The target was a bacterial HIT family protein, with the sequence: MYIWAMASVFTRIINRELPAKIFHETDEVIVIADHRPKDRVHLLIIPKTEYRNFYETPPAVLSMLDETVKVVADKLGIHNHFRIVVNNGYGQEVDHIHYHFLSNRGAEKLVFKSES

The starting binder was a nanobody, numbered sequentially along its chain: QVQLQESGGGLVQAGGSLRLSCTTSGRTSSLELLSWFRQAPGEEREFVGAINVSTGNTYYADSVKGRFTISRDNAKNTFYLQMNSLKTEDTAVYYCAAGEDINTYYPSDYKYWGQGTQVTVSS

Structure prediction before any mutation:
Amino acid sequence: MYIWAMASVFTRIINRELPAKIFHETDEVIVIADHRPKDRVHLLIIPKTEYRNFYETPPAVLSMLDETVKVVADKLGIHNHFRIVVNNGYGQEVDHIHYHFLSNRGAEKLVFKSES
Amino acid sequence: QVQLQESGGGLVQAGGSLRLSCTTSGRTSSLELLSWFRQAPGEEREFVGAINVSTGNTYYADSVKGRFTISRDNAKNTFYLQMNSLKTEDTAVYYCAAGEDINTYYPSDYKYWGQGTQVTVSS
């Protein structure tokens, strides 16, 4: 471990080495609250496999992230009222691909998982 | 508004145990996350573990899982780091920290810090 680059903050959250507010999780994806939200709803949609950025991410994984966007929108009841942003290098603060899911609606339906 | 004070540091032989305490005072009702960090000379401050105040869920860095345990005594406004099976690489200044949100995983996200207590593990 320590003779290689350290795992991203998102990988550490996935491994429960760091805390986060988890909205949704499967074997392949995790959805967490952004730690400094830019809107009333600001979630991060993150594949559990660590790819550096959008450009380097296989199309099958991108498709899975896109499907997860729809799951998130359905859970929040806002299928027609959200933005998706992915920053590739420029504006990217963590070198682990993630989609920003943003909305000014649906915040009343944000229910984060209780982790035991 | 919130003050944190560590205690319990000291010198211990490898394989030994030590319990650190962090007493919180002031307006503690806003705290959501209580954490331990450590810093060895010349290194950046490293996350050790945390406890979610409302759920009791704990989080541990991979390097300490199975050896360190965090617990809390609400009546005493104190949380603890029980360190077992200590190794020389655990030698560091240990800091307690507190955040007002559980989404507080970088040191810069923590609002309140203690002054630190030295732990030295000899071989």
């Amino acid at each position: 471990m320590y003779i290689w680059a350290m795992a991203s903050v998102f990988t550490r959250i996935i491994n429960r080495e760091l805390p986060a507010k988890i909205f949704h999780e499967t074997d392949e994806v995790i959805v967490i609250a952004d730690h400094r939200p830019k809107d009333r709803v600001h979630l991060l949609i993150i594949p559990k496999t660590e790819y550096r950025n959008f450009y380097e991410t296989p199309p099958a994984v991108l498709s899975m992230l896109d499907e997860t966007v729809k799951v998130v929108a359905d859970k929040l009841g806002i299928h027609n009222h959200f933005r998706i942003v992915v920053n590739n290098g420029y504006g990217q603060e963590v070198d682990h691909i993630h989609y920003h899911f943003l909305s000014n609606r649906g915040a009343e339906k944000l229910v984060f998982k209780s982790e035991s | 508004q919130v003050q944190l004070q560590e205690s319990g540091g000291g010198l211990v032989q490898a394989g030994g145990s030590l319990r650190l305490s962090c007493t919180t005072s002031g307006r503690t009702s806003s705290l959501e996350l209580l954490s331990w960090f450590r810093q060895a000379p010349g290194e950046e401050r490293e996350f050790v573990g945390a406890i979610n105040v409302s759920t009791g869920n704990t989080y541990y860095a991979d390097s300490v899982k199975g050896r360190f345990t965090i617990s809390r005594d609400n009546a005493k406004n104190t949380f603890y780091l029980q360190m077992n099976s200590l190794k020389t690489e655990d030698t560091a200044v240990y800091y307690c920290a507190a955040g007002e949100d559980i989404n507080t995983y970088y040191p810069s996200d923590y609002k309140y810090w203690g002054q630190g207590t030295q732990v030295t593990v000899s071989s």

Nothing was measured in the laboratory; all structures and effects on binding are a model's predictions.

## Mutant 1: N57V

Asn57, in the binder's CDR2, lay against target Glu115 and formed a hydrogen bond to its backbone. The N57V substitution was predicted to improve binding, and this mutant became the reference. Valine gave up the hydrogen bond but rested on both Glu115 and Ser116, suggesting that nonpolar contact with the target's C-terminal tail was worth more here.

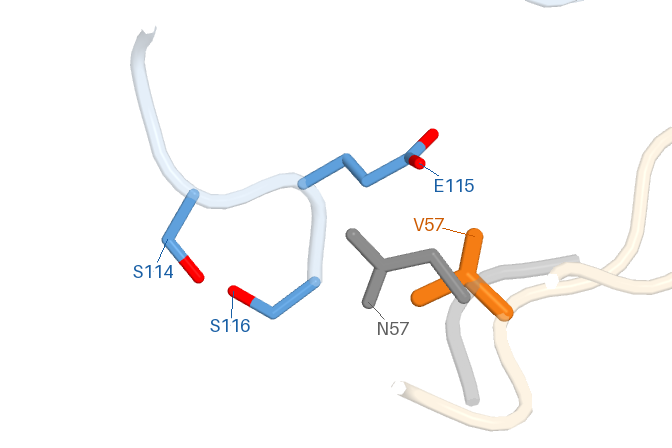
N57V beside target Glu115 and Ser116, with the old side chain gray, the new one orange and target residues blue. Throughout, dashed lines are the polar contacts of just the one model drawn; only those that persist from model to model count as bonds in the text.

## Mutant 2: Y59W

Y59W enlarged a CDR2 tyrosine that touched target Leu18, Pro19 and Glu115 and was hydrogen-bonded to the last of these. Predicted affinity fell sharply relative to the reference. The mutant could not be placed reliably on the target. The indole may have been too broad for the site, and it also lacked tyrosine's hydroxyl.

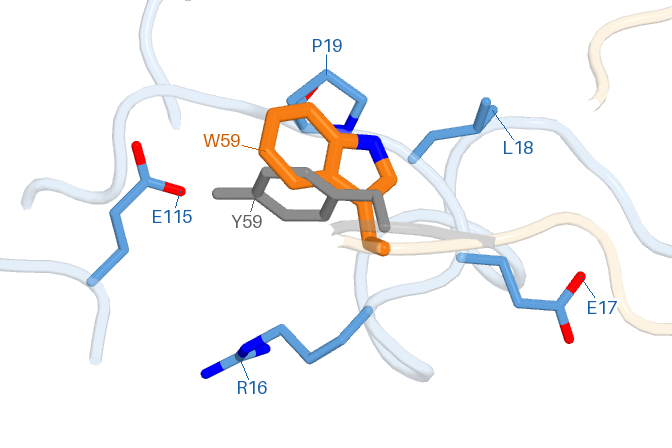
Y59W laid onto the earlier design's pose, near target Leu18, Pro19 and Glu115.

## Mutant 3: N52R

Asn52 of CDR2 donated a hydrogen bond to target Glu115, and N52R put a positive charge near that acid. The mutant came out behind the reference in the prediction. No dependable binding geometry emerged. Although the charges were complementary, arginine was perhaps too long for a partner already within asparagine's reach.

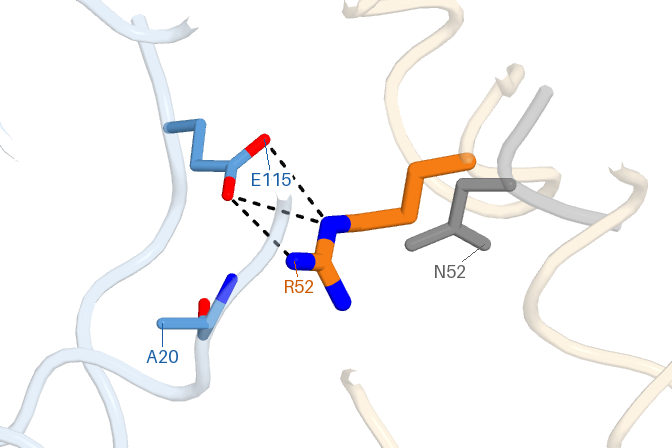
N52R with target Ala20 and Glu115.

## Mutant 4: I102K

In CDR3, Ile102 rested on target Pro19, Ala20 and Lys21. I102K was predicted to be severely damaging. The resulting complex was too uncertain for contacts to be assigned, but lysine probably disrupted a nonpolar contact while bringing a like charge toward target Lys21.

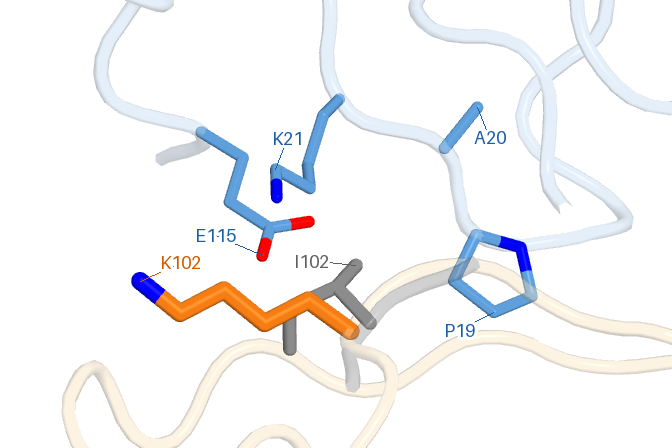
I102K overlaid on the earlier pose, beside target Pro19, Ala20 and Lys21.

## Mutant 5: D109E

D109E added one methylene to a CDR3 aspartate that formed a salt bridge with target Arg36 and a hydrogen bond with target His35. The mutant was expected to be a weaker binder than the reference. Its position on the target was unresolved. Since the charge was conserved, the placement of the carboxylate seemed to matter.

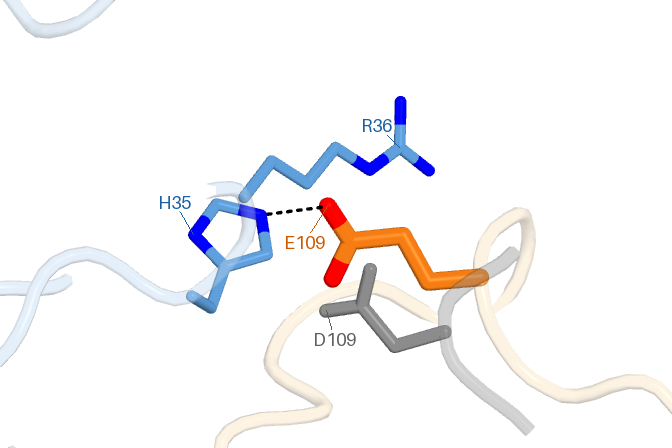
D109E with target His35 and Arg36.

## Mutant 6: Y59F

Y59F kept the binder ring that lay against target Leu18 and Pro19 but removed the hydroxyl available to target Glu115. This was predicted to impair binding greatly. The model offered no trustworthy complex, but so large an effect from a single oxygen pointed to an important role for the hydrogen bond.

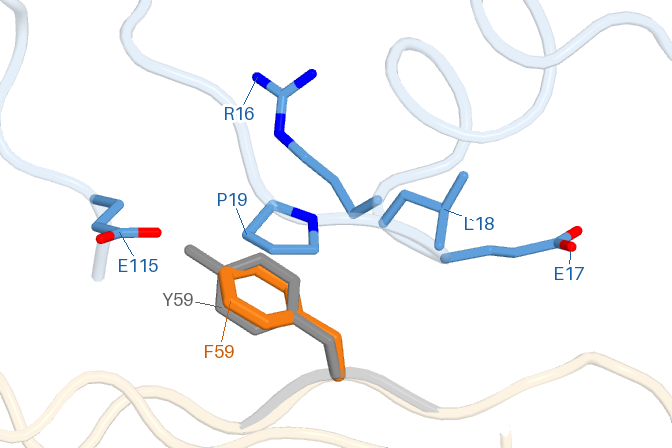
Y59F superimposed on the earlier pose, with target Leu18, Pro19 and Glu115.

## Mutant 7: Y59S

Y59S retained a hydroxyl at binder position 59 and removed the ring that met target Leu18, Pro19 and Glu115. The mutant came out far behind the reference in the prediction. Its contacts could not be established. Serine was presumably too short either to cover the nonpolar residues or to carry its hydroxyl to the glutamate.

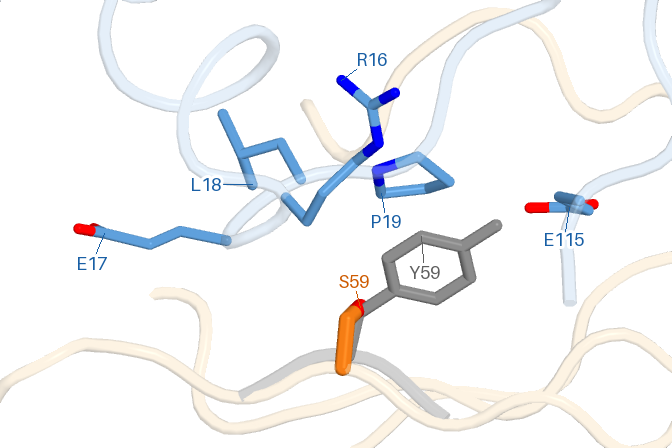
Y59S on the earlier pose, near target Leu18, Pro19 and Glu115.

## Mutant 8: T55R

Thr55 of CDR2 only grazed target Glu115. With T55R, predicted affinity decreased steeply. No credible binding mode was found. As at binder position 52, a nearby acid did not make arginine favorable, possibly because the long side chain crowded the target's tail or disturbed CDR2.

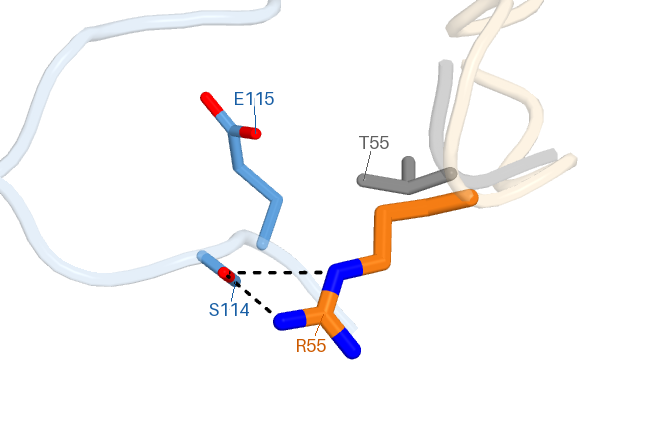
T55R with target Ser114 and Glu115.

## Mutant 9: Y105V

Tyr105 of CDR3 spanned target Val9, Ile13, Leu18, Pro19 and His35. Y105V was predicted to be damaging, so the reference still carried N57V alone. The mutant's interface was poorly defined. Valine, though hydrophobic, probably could not reach across this largely nonpolar patch as the ring had.

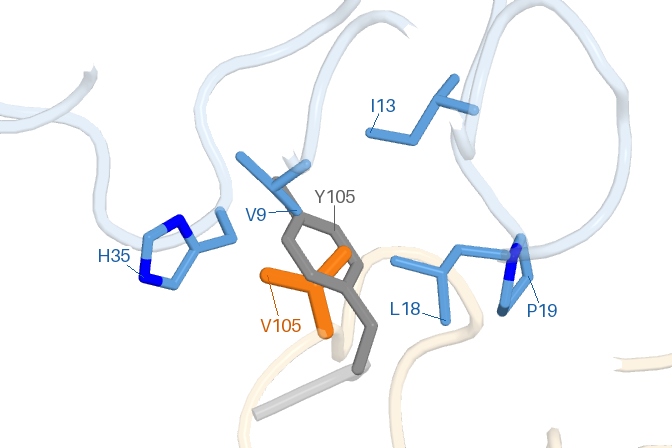
Y105V among target Val9, Ile13, Leu18, Pro19 and His35.

## Mutant 10: D101Q

Asp101 of CDR3 formed a salt bridge with target Lys21, and D101Q replaced it with a longer, neutral amide. The substitution was predicted to be advantageous and joined N57V in the reference.

Gln101 made a hydrogen bond to the backbone of target His35, and binder Tyr59 gained contact with target Glu17. In exchange, binder Ile102 lost its contact with target Lys21, binder Tyr105 its contact with target Pro19, and binder Asp109 its hydrogen bond to target His35. The new backbone bond may have outweighed the salt bridge, although these accompanying shifts left the cause uncertain.

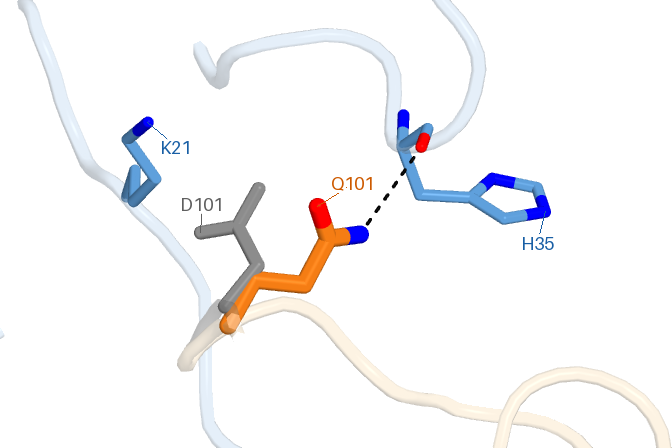
D101Q with target Lys21 and His35.

## Mutant 11: Y59W

In the updated reference, binder Tyr59 lay along target Arg16, Glu17, Leu18 and Pro19. Y59W in this background was expected to give a much weaker binder. Again the model could not settle on a complex, which suggested that tryptophan fitted poorly whichever of the two residues occupied binder position 101.

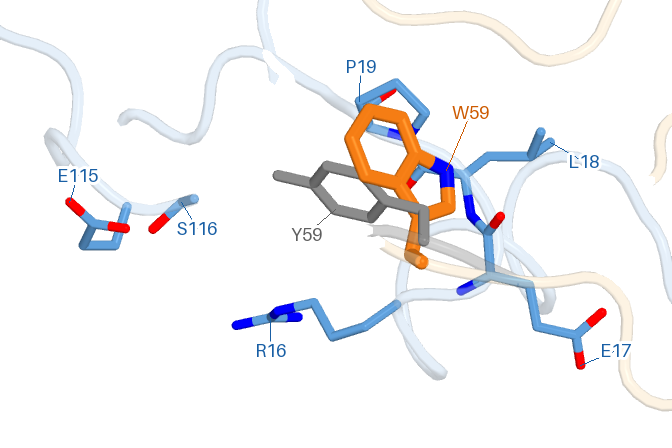
Y59W laid onto the earlier pose, alongside target Arg16, Glu17, Leu18 and Pro19.

## Mutant 12: Y105K

Binder Tyr105 now contacted target Val9, Ile13 and His35, and Y105K exchanged its ring for a flexible, charged chain. Predicted affinity dropped far below that of the reference. No reliable arrangement was obtained. Lysine likely sacrificed the broad aromatic surface and introduced a charge that was costly to bury against aliphatic residues.

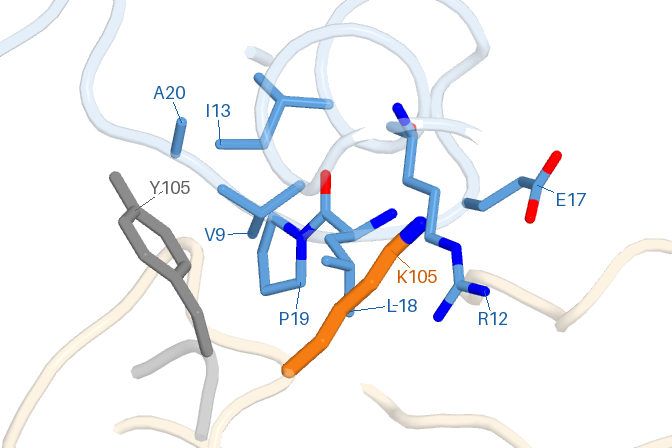
Y105K overlaid on the earlier pose, near target Val9, Arg12, Ile13 and Leu18.

## Mutant 13: V57S

V57S placed a small polar residue where binder Val57 leaned on target Glu115. It was predicted to impair binding, and valine was retained. Ser57 only brushed target Glu115 and Ser116; elsewhere, binder Ile102 regained target Lys21 and binder Tyr59 lost target Glu17. With valine favored over both serine and asparagine, the position appeared to prefer compact nonpolar bulk.

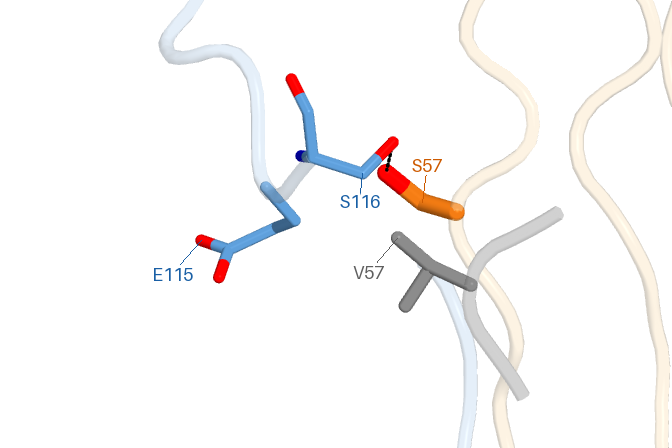
V57S with target Glu115 and Ser116.

## Mutant 14: T104S

Thr104 of CDR3 had no persistent contact with the target, and T104S removed its methyl group. The mutant came out far ahead in the prediction and became the reference. Ser104 made only a glancing contact with target Pro19, too little to explain the gain. Losing the branched side chain may have eased the loop conformation next to binder Tyr105.

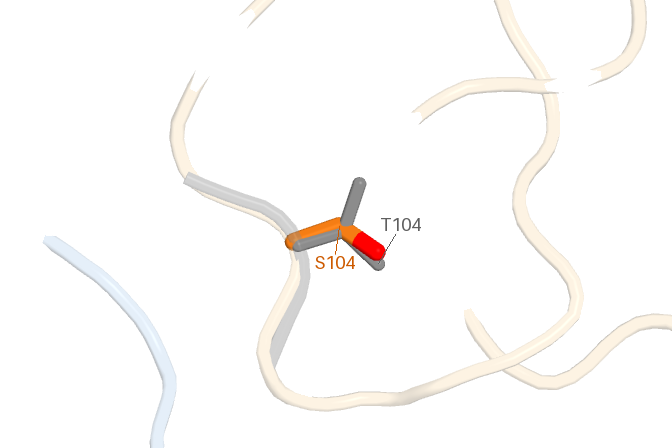
T104S, with no target residue close enough to be drawn.

## Mutant 15: S108W

Ser108 of CDR3 was hydrogen-bonded to target Arg36. S108W was predicted to be highly damaging. The model gave no firm placement for this mutant. Tryptophan can stack against arginine, but here it probably forfeited the hydrogen bond and crowded the salt bridge of neighboring binder Asp109.

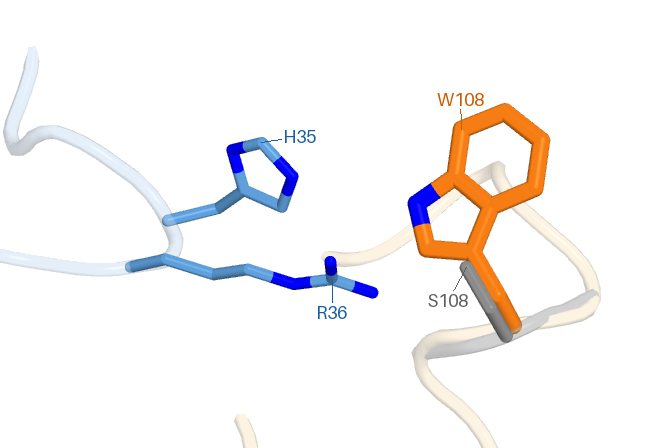
S108W superimposed on the earlier pose, with target His35 and Arg36.

## Mutant 16: Y105V

Y105V was repeated in the reference containing Gln101 and Ser104, where binder Tyr105 covered target Val9, Ile13, Leu18 and His35. This time the decrease in predicted affinity was large. The bound structure remained uncertain, but the result again suggested that hydrophobicity could not replace the reach of the ring.

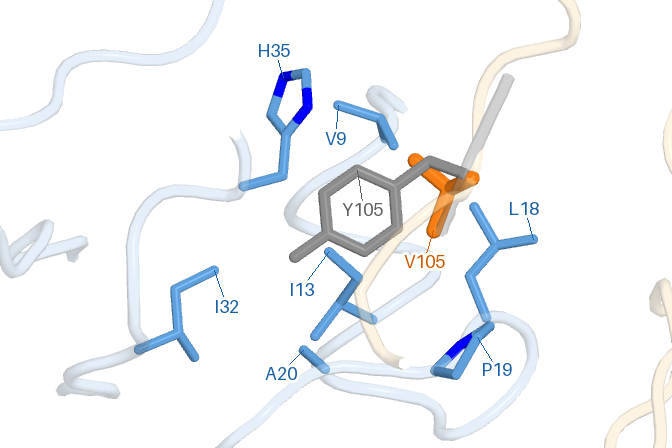
Y105V near target Val9, Ile13, Leu18 and His35.

## What the predictions favored

The best design carried N57V, D101Q and T104S. It was expected to be a much stronger binder than the starting nanobody, although its interface was modelled with only moderate confidence.

Its sequence was: QVQLQESGGGLVQAGGSLRLSCTTSGRTSSLELLSWFRQAPGEEREFVGAINVSTGVTYYADSVKGRFTISRDNAKNTFYLQMNSLKTEDTAVYYCAAGEQINSYYPSDYKYWGQGTQVTVSS

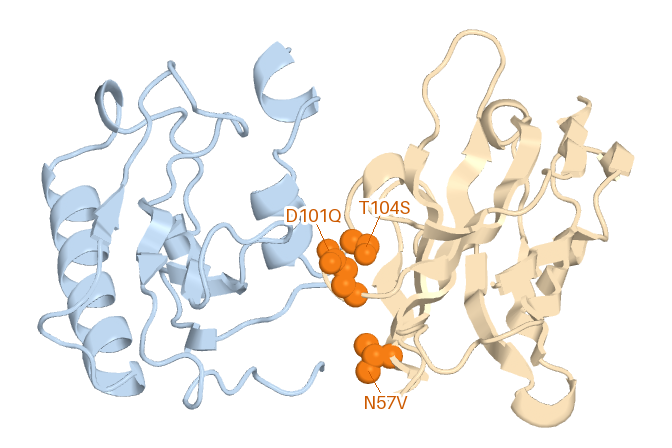
The whole final complex, with the target pale blue, the binder pale orange and the side chains changed from the start as orange spheres.

The predictions favored an interface built on two binder tyrosines, neither of which tolerated any replacement tried. Tyr105 covered target Val9, Ile13, Leu18 and His35. Tyr59 lay over target Glu17, Leu18 and Pro19 and hydrogen-bonded to Glu115, apparently needing both ring and hydroxyl. Branched nonpolar residues supported them, with binder Val57 against the target's tail and binder Ile102 on target Pro19.

Polar positions seemed to depend on length as well as charge. The preferred binder residues were Asn52 for target Glu115, Gln101 for the backbone of target His35, and Ser108 and Asp109 for target Arg36, along with a small serine at position 104. The predictions argued against arginine at binder positions 52 and 55, lysine at 102 and 105, tryptophan at 59 and 108, a longer acid at 109, and trimming either of the two tyrosines.